# Shaping an antibody Fv against ribosomal protein uL24

The target is bacterial large ribosomal subunit protein uL24: MRIKKGDSVLIIAGDDRGKTGKVLKVFSNKNRAIVEGVNFIKRHTRQTRRAQKGGIIEKEAPVNLSNLLVFCPKCSSPTKVSFKVLEGETGEKPSKVRICRKCGEII

The starting binder is an antibody Fv: VH: QVQLVQSGAEVKKPGASVKVSCKASGYTFTGNIIHWVRQAPGQGLEWMGWIYLRLQIPNYAQKVQGRVTMTADTSTSTAYMDLRSLRSDDTAVYYCARNGQKQEMGVWGQGTTVTVSS VL: DIVMTQTPLSLSVTPGQPASISCKSSQSLLYYDGNSYLYWYLQKPGQPPQLLIYEASNRASGVPDRFSGSGSGTDFTLKISRVEAEDVGIYYCMQGIQTPYTFGQGTKVEIK

Backbone model:
């Protein structure tokens, strides 16, 4: 998967273009992800209107994966991702890793 | 070998605009982020935002949102920071900086002094 | 926003003696790759900031080995094993894990 939980990402399209955040969850079958601090929707809850909390809670809604670029931790820059197959040790299945298109490092 | 060379000092009146340039050499310009950081006299460093050069996508600090525009011209390898509706508390040295490998803001320009006074 | 707090704000050091600067963040700077995205900069008088330490503990190119960084998560330390006259200036920590990027208040290091 090009985008994984825990990735730092840049939003490249839509109303949140230019925002950044950490990927909290990926819905691969719907091509969407929840990004911390991005795409807030407002919800009213009766419990939060009591003294303990306010009356409105903001929650992140999913954004399309096509709107995201991953920050490469090695380049400290948004990057396109390619994939490389690594041979497994001692009869293990080969694994697939993400490669930063900019610096060539595994991310 | 990597250098960021900024435009010269500016004196402006309140309400005016200033556009600071940052010319890059010694690396591929379009694949990176250019940060803008300012420092008021006797004060610490304040991050203003960045621009992701490949797609020209800016990210602005909330304090300057609405008054700042960050752009780049890839044909001249030059980034720009345009700050509008200047106030006296915008008096500062404005730096551009670029990321290196693993090195957030690893290379800095020499700074551009902007003085806002009536 | 992540608040970065440096202590002390000022240090006066006898030449050849060690110095230590603390930086604490209001949120963890630890990324899932195991690295903490904490950076140290030195701004010498009349100069732009220069990067000393990246990712908490790695020296930038050309930085003398008397500078060392340590820490993870929320608590970080920059140490100078033997302070020299050229080390005078203001030291800043910065978090690079999320925007807006934020700096500590700075620690002014002077020679006695």
């Amino acid at each position: 998967m090009r985008i994984k939980k825990g990735d730092s990402v840049l939003i490249i399209a839509g109303d949140d273009r230019g925002k950044t955040g950490k990927v909290l969850k990926v819905f691969s079958n719907k091509n969407r992800a929840i990004v911390e601090g991005v795409n807030f929707i407002k919800r009213h809850t009766r419990q939060t209107r009591r003294a303990q909390k306010g009356g409105i809670i903001e929650k992140e809604a999913p954004v399309n994966l096509s709107n995201l670029l991953v920050f490469c931790p090695k380049c400290s820059s948004p990057t396109k991702v390619s994939f490389k197959v690594l041979e497994g040790e001692t009869g293990e299945k080969p694994s697939k890793v993400r490669i930063c298109r900019k610096c060539g490092e595994i991310i | 070998q990597v250098q960021l060379v900024q435009s010269g000092a500016e004196v402006k009146k309140p309400g005016a605009s200033v556009k600071v340039s940052c010319k890059a050499s010694g690396y591929t310009f379009t694949g990176n982020i250019i940060h803008w950081v300012r420092q008021a006299p006797g004060q610490g460093l304040e991050w203003m935002g960045w621009i992701y050069l490949r797609l020209q996508i800016p990210n602005y600090a909330q304090k300057v949102q609405g008054r700042v525009t960050m752009t780049a011209d890839t044909s001249t390898s030059t980034a720009y920071m345009d700050l509008r509706s200047l106030r006296s508390d915008d008096t500062a040295v404005y730096y551009c900086a670029r990321n290196g490998q693993k090195q957030e803001m690893g290379v800095w320009g020499q700074g551009t002094t902007v003085t806002v006074s009536s | 926003d992540i608040v970065m707090t440096q202590t002390p704000l000022s240090l006066s050091v006898t030449p050849g003696q060690p110095a230590s600067i603390s930086c604490k963040s209001s949120q963890s700077l630890l990324y899932y790759d195991g690295n903490s995205y904490l950076y140290w900069y030195l701004q010498k008088p009349g100069q732009p900031p220069q990067l000393l330490i990246y990712e908490a503990s790695n020296r930038a190119s050309g930085v003398p080995d008397r500078f060392s960084g340590s820490g993870s998560g929320t608590d970080f330390t920059l140490k100078i094993s033997r302070v020299e006259a050229e080390d005078v200036g203001i030291y800043y920590c910065m978090q690079g894990i999320q925007t807006p990027y934020t700096f500590g208040q700075g620690t002014k290091v002077e020679i006695k």

The site spans strands and loops, with hydrophobic residues such as Leu10, Ile12, Leu69, Phe71, Pro73 and Pro78 among charged ones, mostly basic. Binder residues carry H: (heavy) or L: (light), and target residues have no prefix. Numbering runs sequentially along each chain.

Each candidate is built from and compared with the baseline, the best design so far. However plausible, all structures and binding effects here are computed, not measured.

## 1. H:G100E

Would you expect H:G100E to loosen this binder's hold on the target? Yes, the predicted hold loosens. H:Gly100, in CDR-H3, only grazes Cys75 and Ser76. The glutamate variant has no reliable pose, so its contacts are unknown.

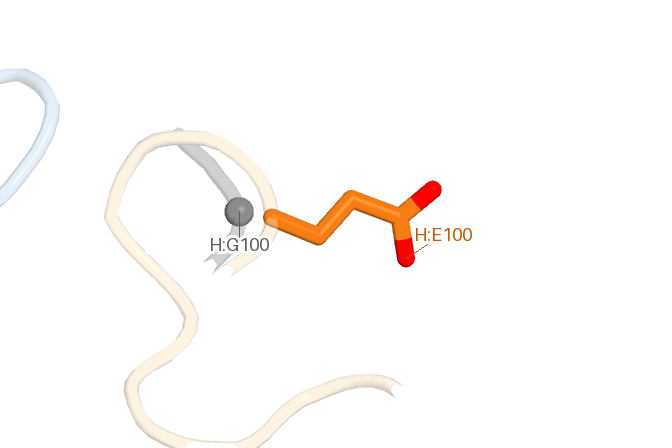
H:G100E, with the old side chain gray and the new one orange; target residues, blue in other close-ups, are too distant to appear. Throughout, dashed lines are the polar contacts of just the one model drawn; the text follows the consensus of the predictions, so the two can differ.

## 2. H:Y52D + L:Y32T

Does H:Y52D + L:Y32T help or hurt? It hurts predicted binding. H:Tyr52 in CDR-H2 rests against Leu10, Leu69 and Pro78, while L:Tyr32 in CDR-L1 lies on Gly6 and Asp7 and hydrogen-bonds to Asp7 and Arg98. Without both rings no dependable pose emerges, and neither substitution can be singled out.

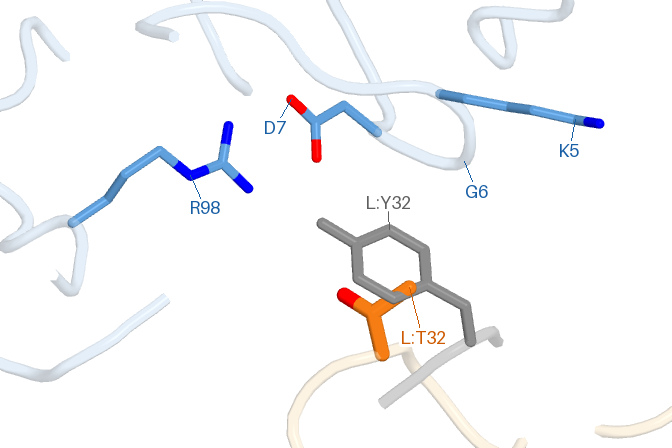
L:Y32T with target Lys5, Gly6, Asp7 and Arg98.

## 3. H:I33W

Does binding survive H:I33W intact? No, it is predicted to weaken. H:Ile33 in CDR-H1 sits against Pro78. Tryptophan may be too bulky for that space, though the variant's pose is uncertain.

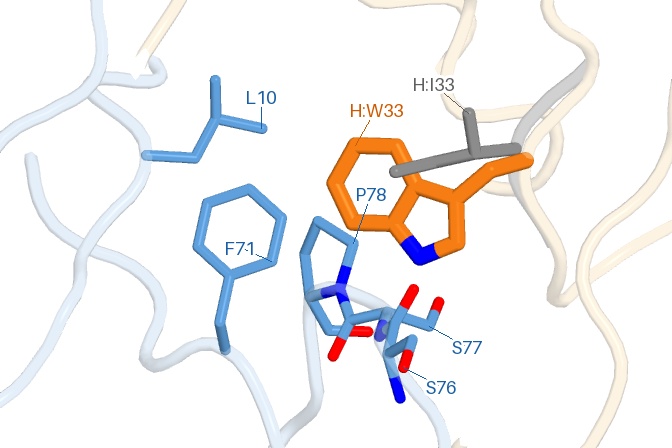
H:I33W laid onto the baseline pose, with target Leu10, Phe71 and Pro78.

## 4. H:G100R

Is it correct to say that H:G100R outperforms the baseline? No, it underperforms in computed binding and has no reliable pose. Since both charges fare poorly in place of the glycine beside Cys75 and Ser76, the loop may need its small size or flexibility.

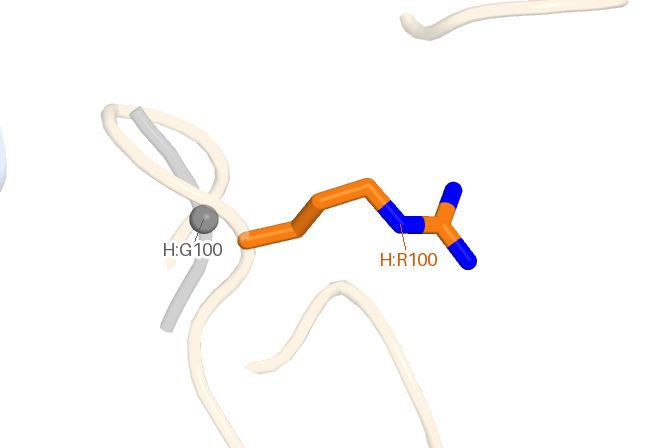
H:G100R, with no target residue near enough to draw.

## 5. L:Y37K

Is L:Y37K expected to enhance or reduce affinity? It is expected to enhance it greatly, and this candidate becomes the baseline. Tyrosine and lysine alike only brush Pro73 from this CDR-L1 position, but their neighbours' contacts change. L:Tyr31 gains a hydrogen bond to the Phe71 backbone, and L:Tyr32 and L:Asp33 settle against Pro73.

In exchange, L:Tyr32 gives up its Gly6 packing and Asp7 hydrogen bond, and H:Trp50 leaves Phe71. Replacing the ring plausibly lets the loop seat better around Pro73.

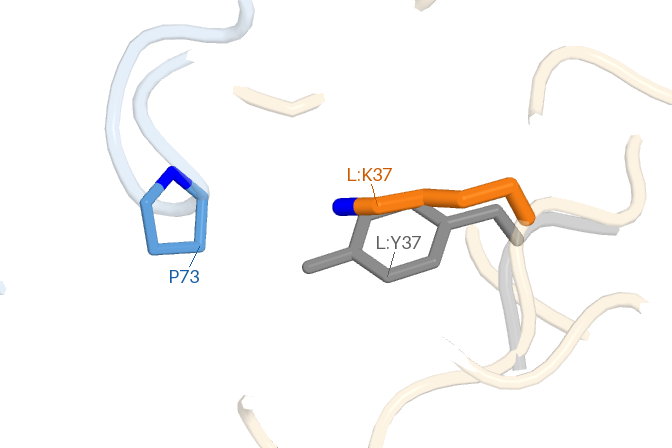
L:Y37K with target Pro73.

## 6. L:Y32I

Would you expect L:Y32I to loosen the hold? Yes, the modelled hold loosens sharply. L:Tyr32 lies against Pro73 and Ile107 and hydrogen-bonds to Arg98. Isoleucine, shorter and without a hydroxyl, meets only Gly6, and L:Tyr31 loses its bond to Phe71.

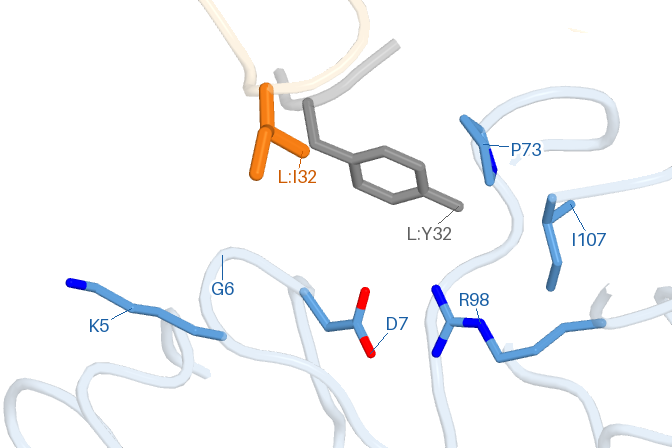
L:Y32I with target Gly6, Pro73, Arg98 and Ile107.

## 7. H:Y52S

Does H:Y52S help or hurt? It hurts predicted binding badly. H:Tyr52 covers Leu10, Leu69 and Pro78 and hydrogen-bonds to the Pro78 backbone. Serine yields no trustworthy pose; it keeps a hydroxyl but presumably lacks the reach and surface this hydrophobic patch needs.

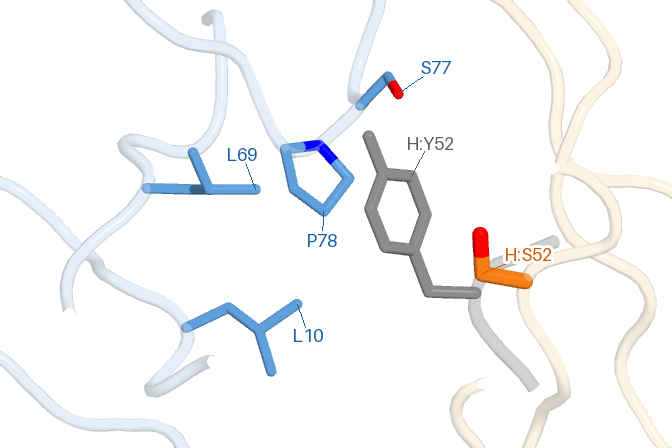
H:Y52S laid onto the baseline pose, with target Leu10, Leu69 and Pro78.

## 8. H:K102R

Does binding survive H:K102R intact? Yes, and it is predicted to improve, so the substitution joins the baseline. H:Lys102 in CDR-H3 leans on Lys74. Arginine keeps that contact, makes a backbone-to-backbone hydrogen bond with Lys74 and also bonds to the Pro73 backbone. The charge is unchanged, so arginine's greater capacity for hydrogen bonding may explain the gain.

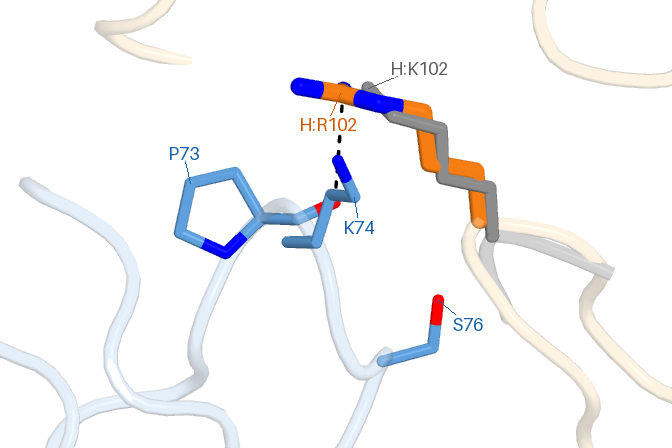
H:K102R with target Pro73, Lys74 and Ser76.

## 9. H:E104Q

Is it correct to say that H:E104Q outperforms the baseline? No, computed binding is on par, and glutamate stays. Either residue only skims Ser76 from CDR-H3, suggesting that the negative charge contributes little.

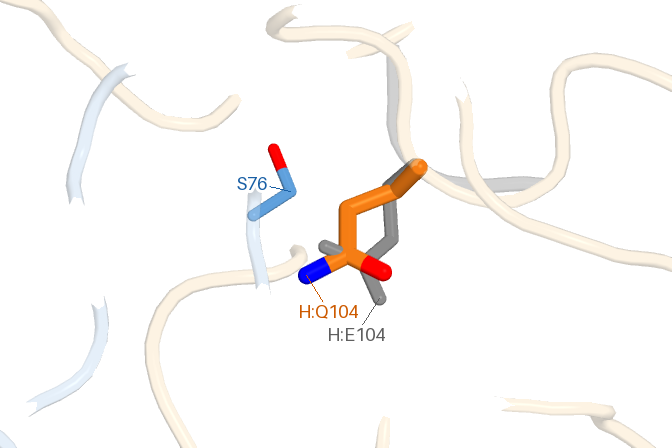
H:E104Q with target Ser76.

## 10. H:I57D

Is H:I57D expected to enhance or reduce affinity? It is expected to reduce it severely. H:Ile57 in CDR-H2 nestles against Ile12 and Arg17. Aspartate could in principle pair with that arginine, but no reliable pose emerges. Nonpolar packing seems to matter more here than opposite charge.

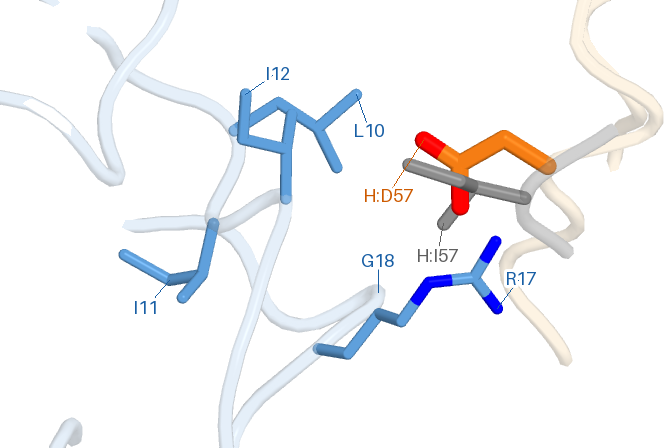
H:I57D laid onto the baseline pose, with target Leu10, Ile12 and Arg17.

## 11. L:D33S

Would you expect L:D33S to loosen the hold? Yes, the predicted hold is far looser. Serine rests on Pro73 as aspartate does, but L:Tyr32 loses a hydrogen bond to the Ile107 backbone and H:Asn99 its packing against Ser76. Aspartate may help shape CDR-L1; its direct contact does not explain the drop.

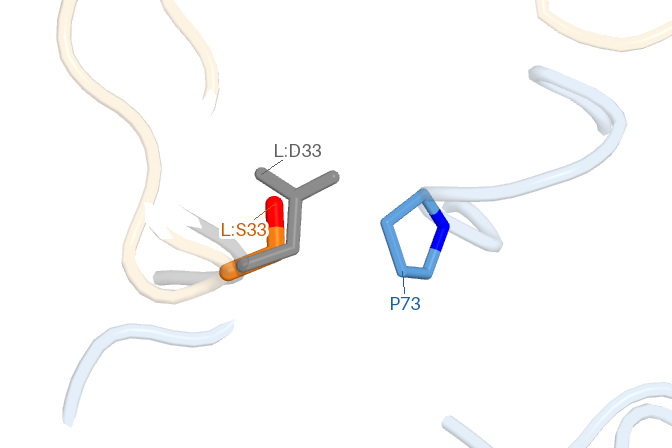
L:D33S with target Pro73.

## 12. L:Y31I

Does L:Y31I help or hurt? It hurts modelled binding greatly. L:Tyr31 lies across Asp7, Ser8 and Pro73 and hydrogen-bonds to the backbones of Ser8 and Phe71. Isoleucine, whose side chain cannot form such bonds, hardly reaches Gly6 and Ser8.

Elsewhere, H:Tyr52 leaves Leu69, and the bonds from H:Leu55 to Arg17 and L:Tyr32 to Arg98 break. New contacts with Phe71, Gly18 and Lys22 apparently fail to compensate.

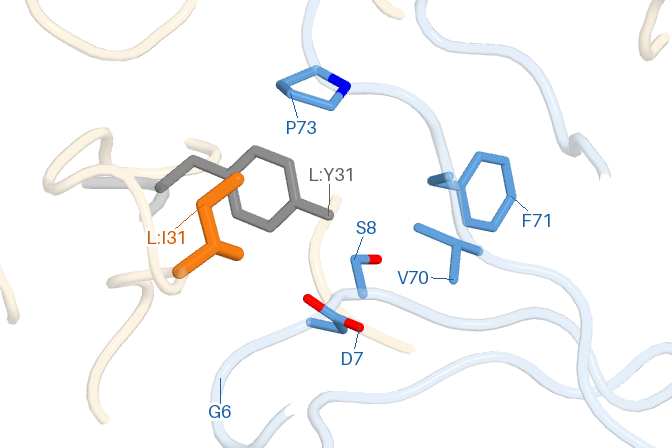
L:Y31I with target Asp7, Ser8, Phe71 and Pro73.

## 13. H:E104R

Does binding survive H:E104R intact? No, it is predicted to weaken drastically. Contact with Ser76 stays marginal, yet L:Tyr31 loses its Phe71 bond and L:Tyr32 trades its Pro73 packing and Ile107 bond for contacts with Gly6 and Asp7. Since glutamine is tolerated, arginine's size or positive charge is a likelier cause than loss of the acid.

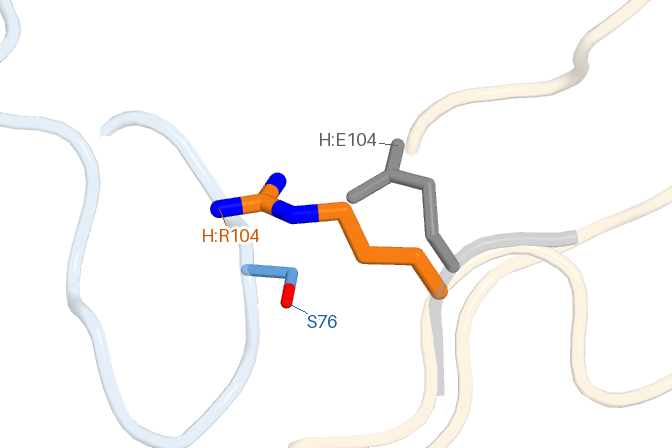
H:E104R with target Ser76.

## 14. L:K37Y

Is it correct to say that L:K37Y outperforms the baseline? No, its computed binding falls far short. The restored tyrosine, like lysine, only brushes Pro73, but L:Tyr31 and L:Tyr32 come off that proline. L:Tyr31 loses its Phe71 bond and L:Tyr32 returns to Gly6 and Asp7, supporting the idea that this position acts through its neighbours.

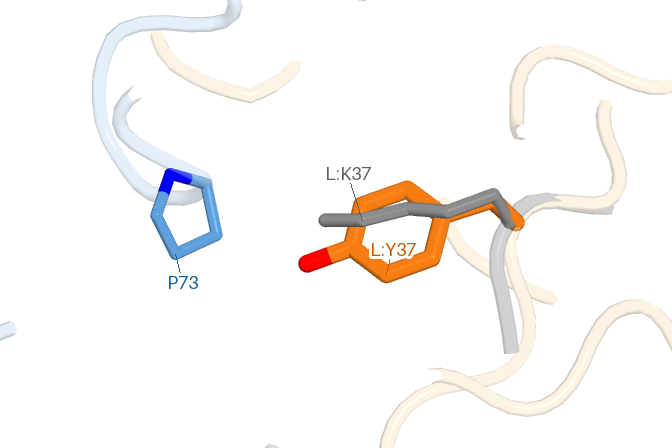
L:K37Y with target Pro73.

## 15. H:R54D + H:Q101Y

Is H:R54D + H:Q101Y expected to enhance or reduce affinity? It is expected to enhance it, and both substitutions enter the baseline. In CDR-H2, H:Arg54 has no stable partner, whereas aspartate forms a salt bridge with the target's Lys102. In CDR-H3, H:Gln101 merely grazes Lys74 and Cys75, whereas tyrosine lies against Lys74 and Glu105 and hydrogen-bonds to the latter. Either change, or both, could supply the gain.

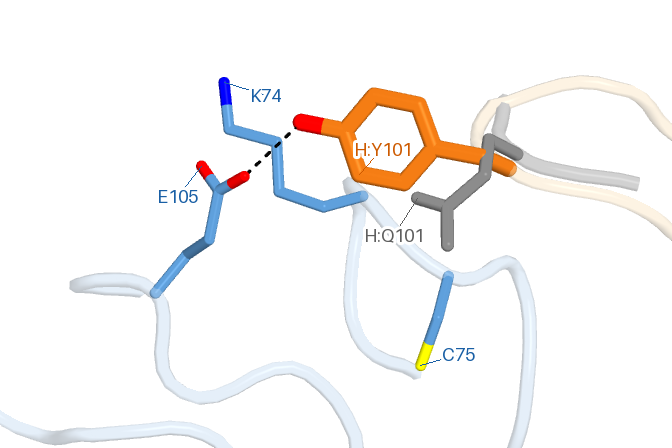
H:Q101Y with target Lys74, Cys75 and Glu105.

## 16. L:Y32I

Would you expect L:Y32I to loosen this updated baseline's hold? Yes, the predicted hold loosens. Isoleucine again meets only Gly6, giving up packing against Asp7, Pro73 and Ile107 and bonds to Arg98 and the Ile107 backbone. L:Tyr31 and L:Lys37 also lose their respective bonds to the Phe71 and Pro73 backbones, suggesting that L:Tyr32 steadies the whole loop.

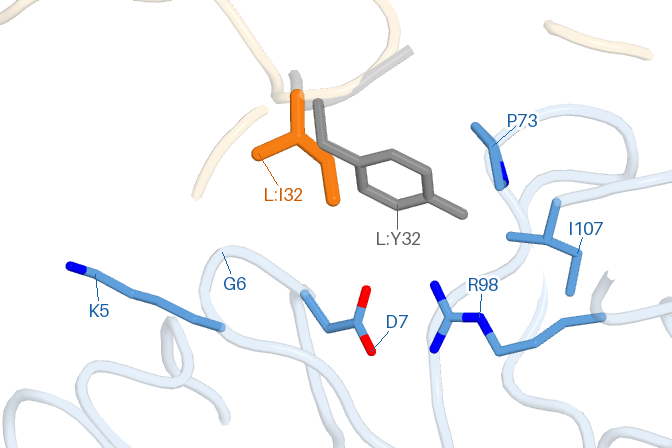
L:Y32I with target Gly6, Asp7, Pro73, Arg98 and Ile107.

## 17. H:Q56G

Does H:Q56G help or hurt? Neither: predicted binding is about the same, and the baseline stands. H:Gln56 in CDR-H2 scarcely reaches Arg17 and glycine makes no lasting contact, so there seems little to lose.

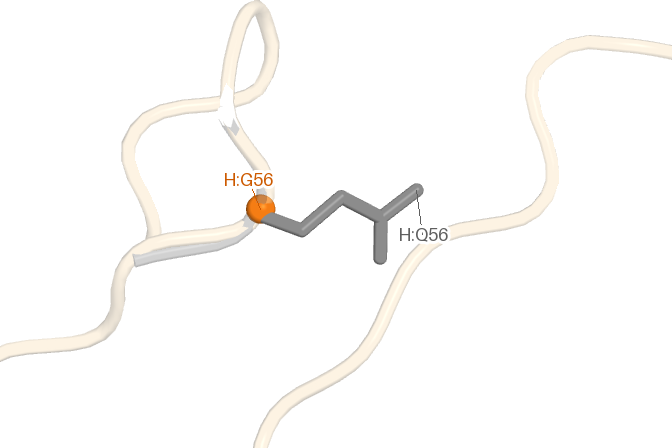
H:Q56G, with no target residue near enough to draw.

## Which design comes out best?

Candidate 15 does, carrying L:Y37K + H:K102R + H:R54D + H:Q101Y. Its interface is confidently modelled, and its predicted binding is far better than the starting design's.

Its sequence is: VH: QVQLVQSGAEVKKPGASVKVSCKASGYTFTGNIIHWVRQAPGQGLEWMGWIYLDLQIPNYAQKVQGRVTMTADTSTSTAYMDLRSLRSDDTAVYYCARNGYRQEMGVWGQGTTVTVSS VL: DIVMTQTPLSLSVTPGQPASISCKSSQSLLYYDGNSKLYWYLQKPGQPPQLLIYEASNRASGVPDRFSGSGSGTDFTLKISRVEAEDVGIYYCMQGIQTPYTFGQGTKVEIK

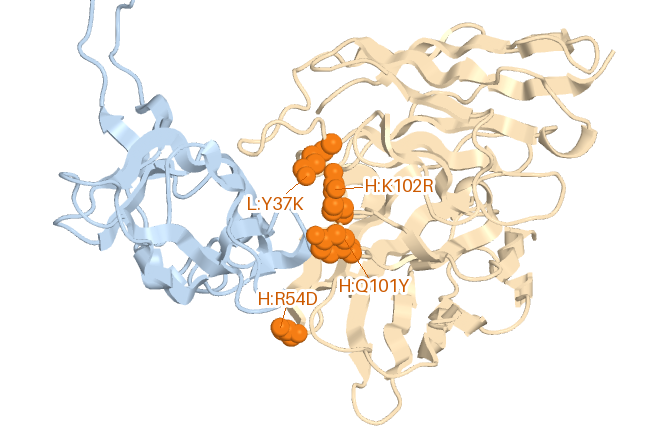
The final complex, with the target pale blue, the binder pale orange and side chains that differ from the start as orange spheres.

## What does this target want from a binder?

The predictions favor aromatic and aliphatic side chains over the hydrophobic strands and adjoining loop: H:Trp50 and H:Tyr52 around Leu10, a moderately sized H:Ile33 on Pro78, and H:Leu55 and H:Ile57 on Ile12. Around Pro73 they favor L:Tyr31 and L:Tyr32, which combine ring packing with hydrogen bonds, supported by L:Asp33 and L:Lys37.

Charge preferences appear local. H:Arg102 suits its place against Lys74 despite the like charge, while H:Asp54 facing the target's Lys102 and H:Tyr101 facing Glu105 are favored as a pair.

The predictions argue against small polar residues at H:52 or H:57, tryptophan at H:33, charged replacements for H:Gly100 and arginine at H:104. They also disfavor isoleucine at L:31 or L:32, serine at L:33 and tyrosine at L:37. Glycine at H:56 and glutamine at H:104 are tolerated, but faint contact with the target does not by itself make a position safe to change.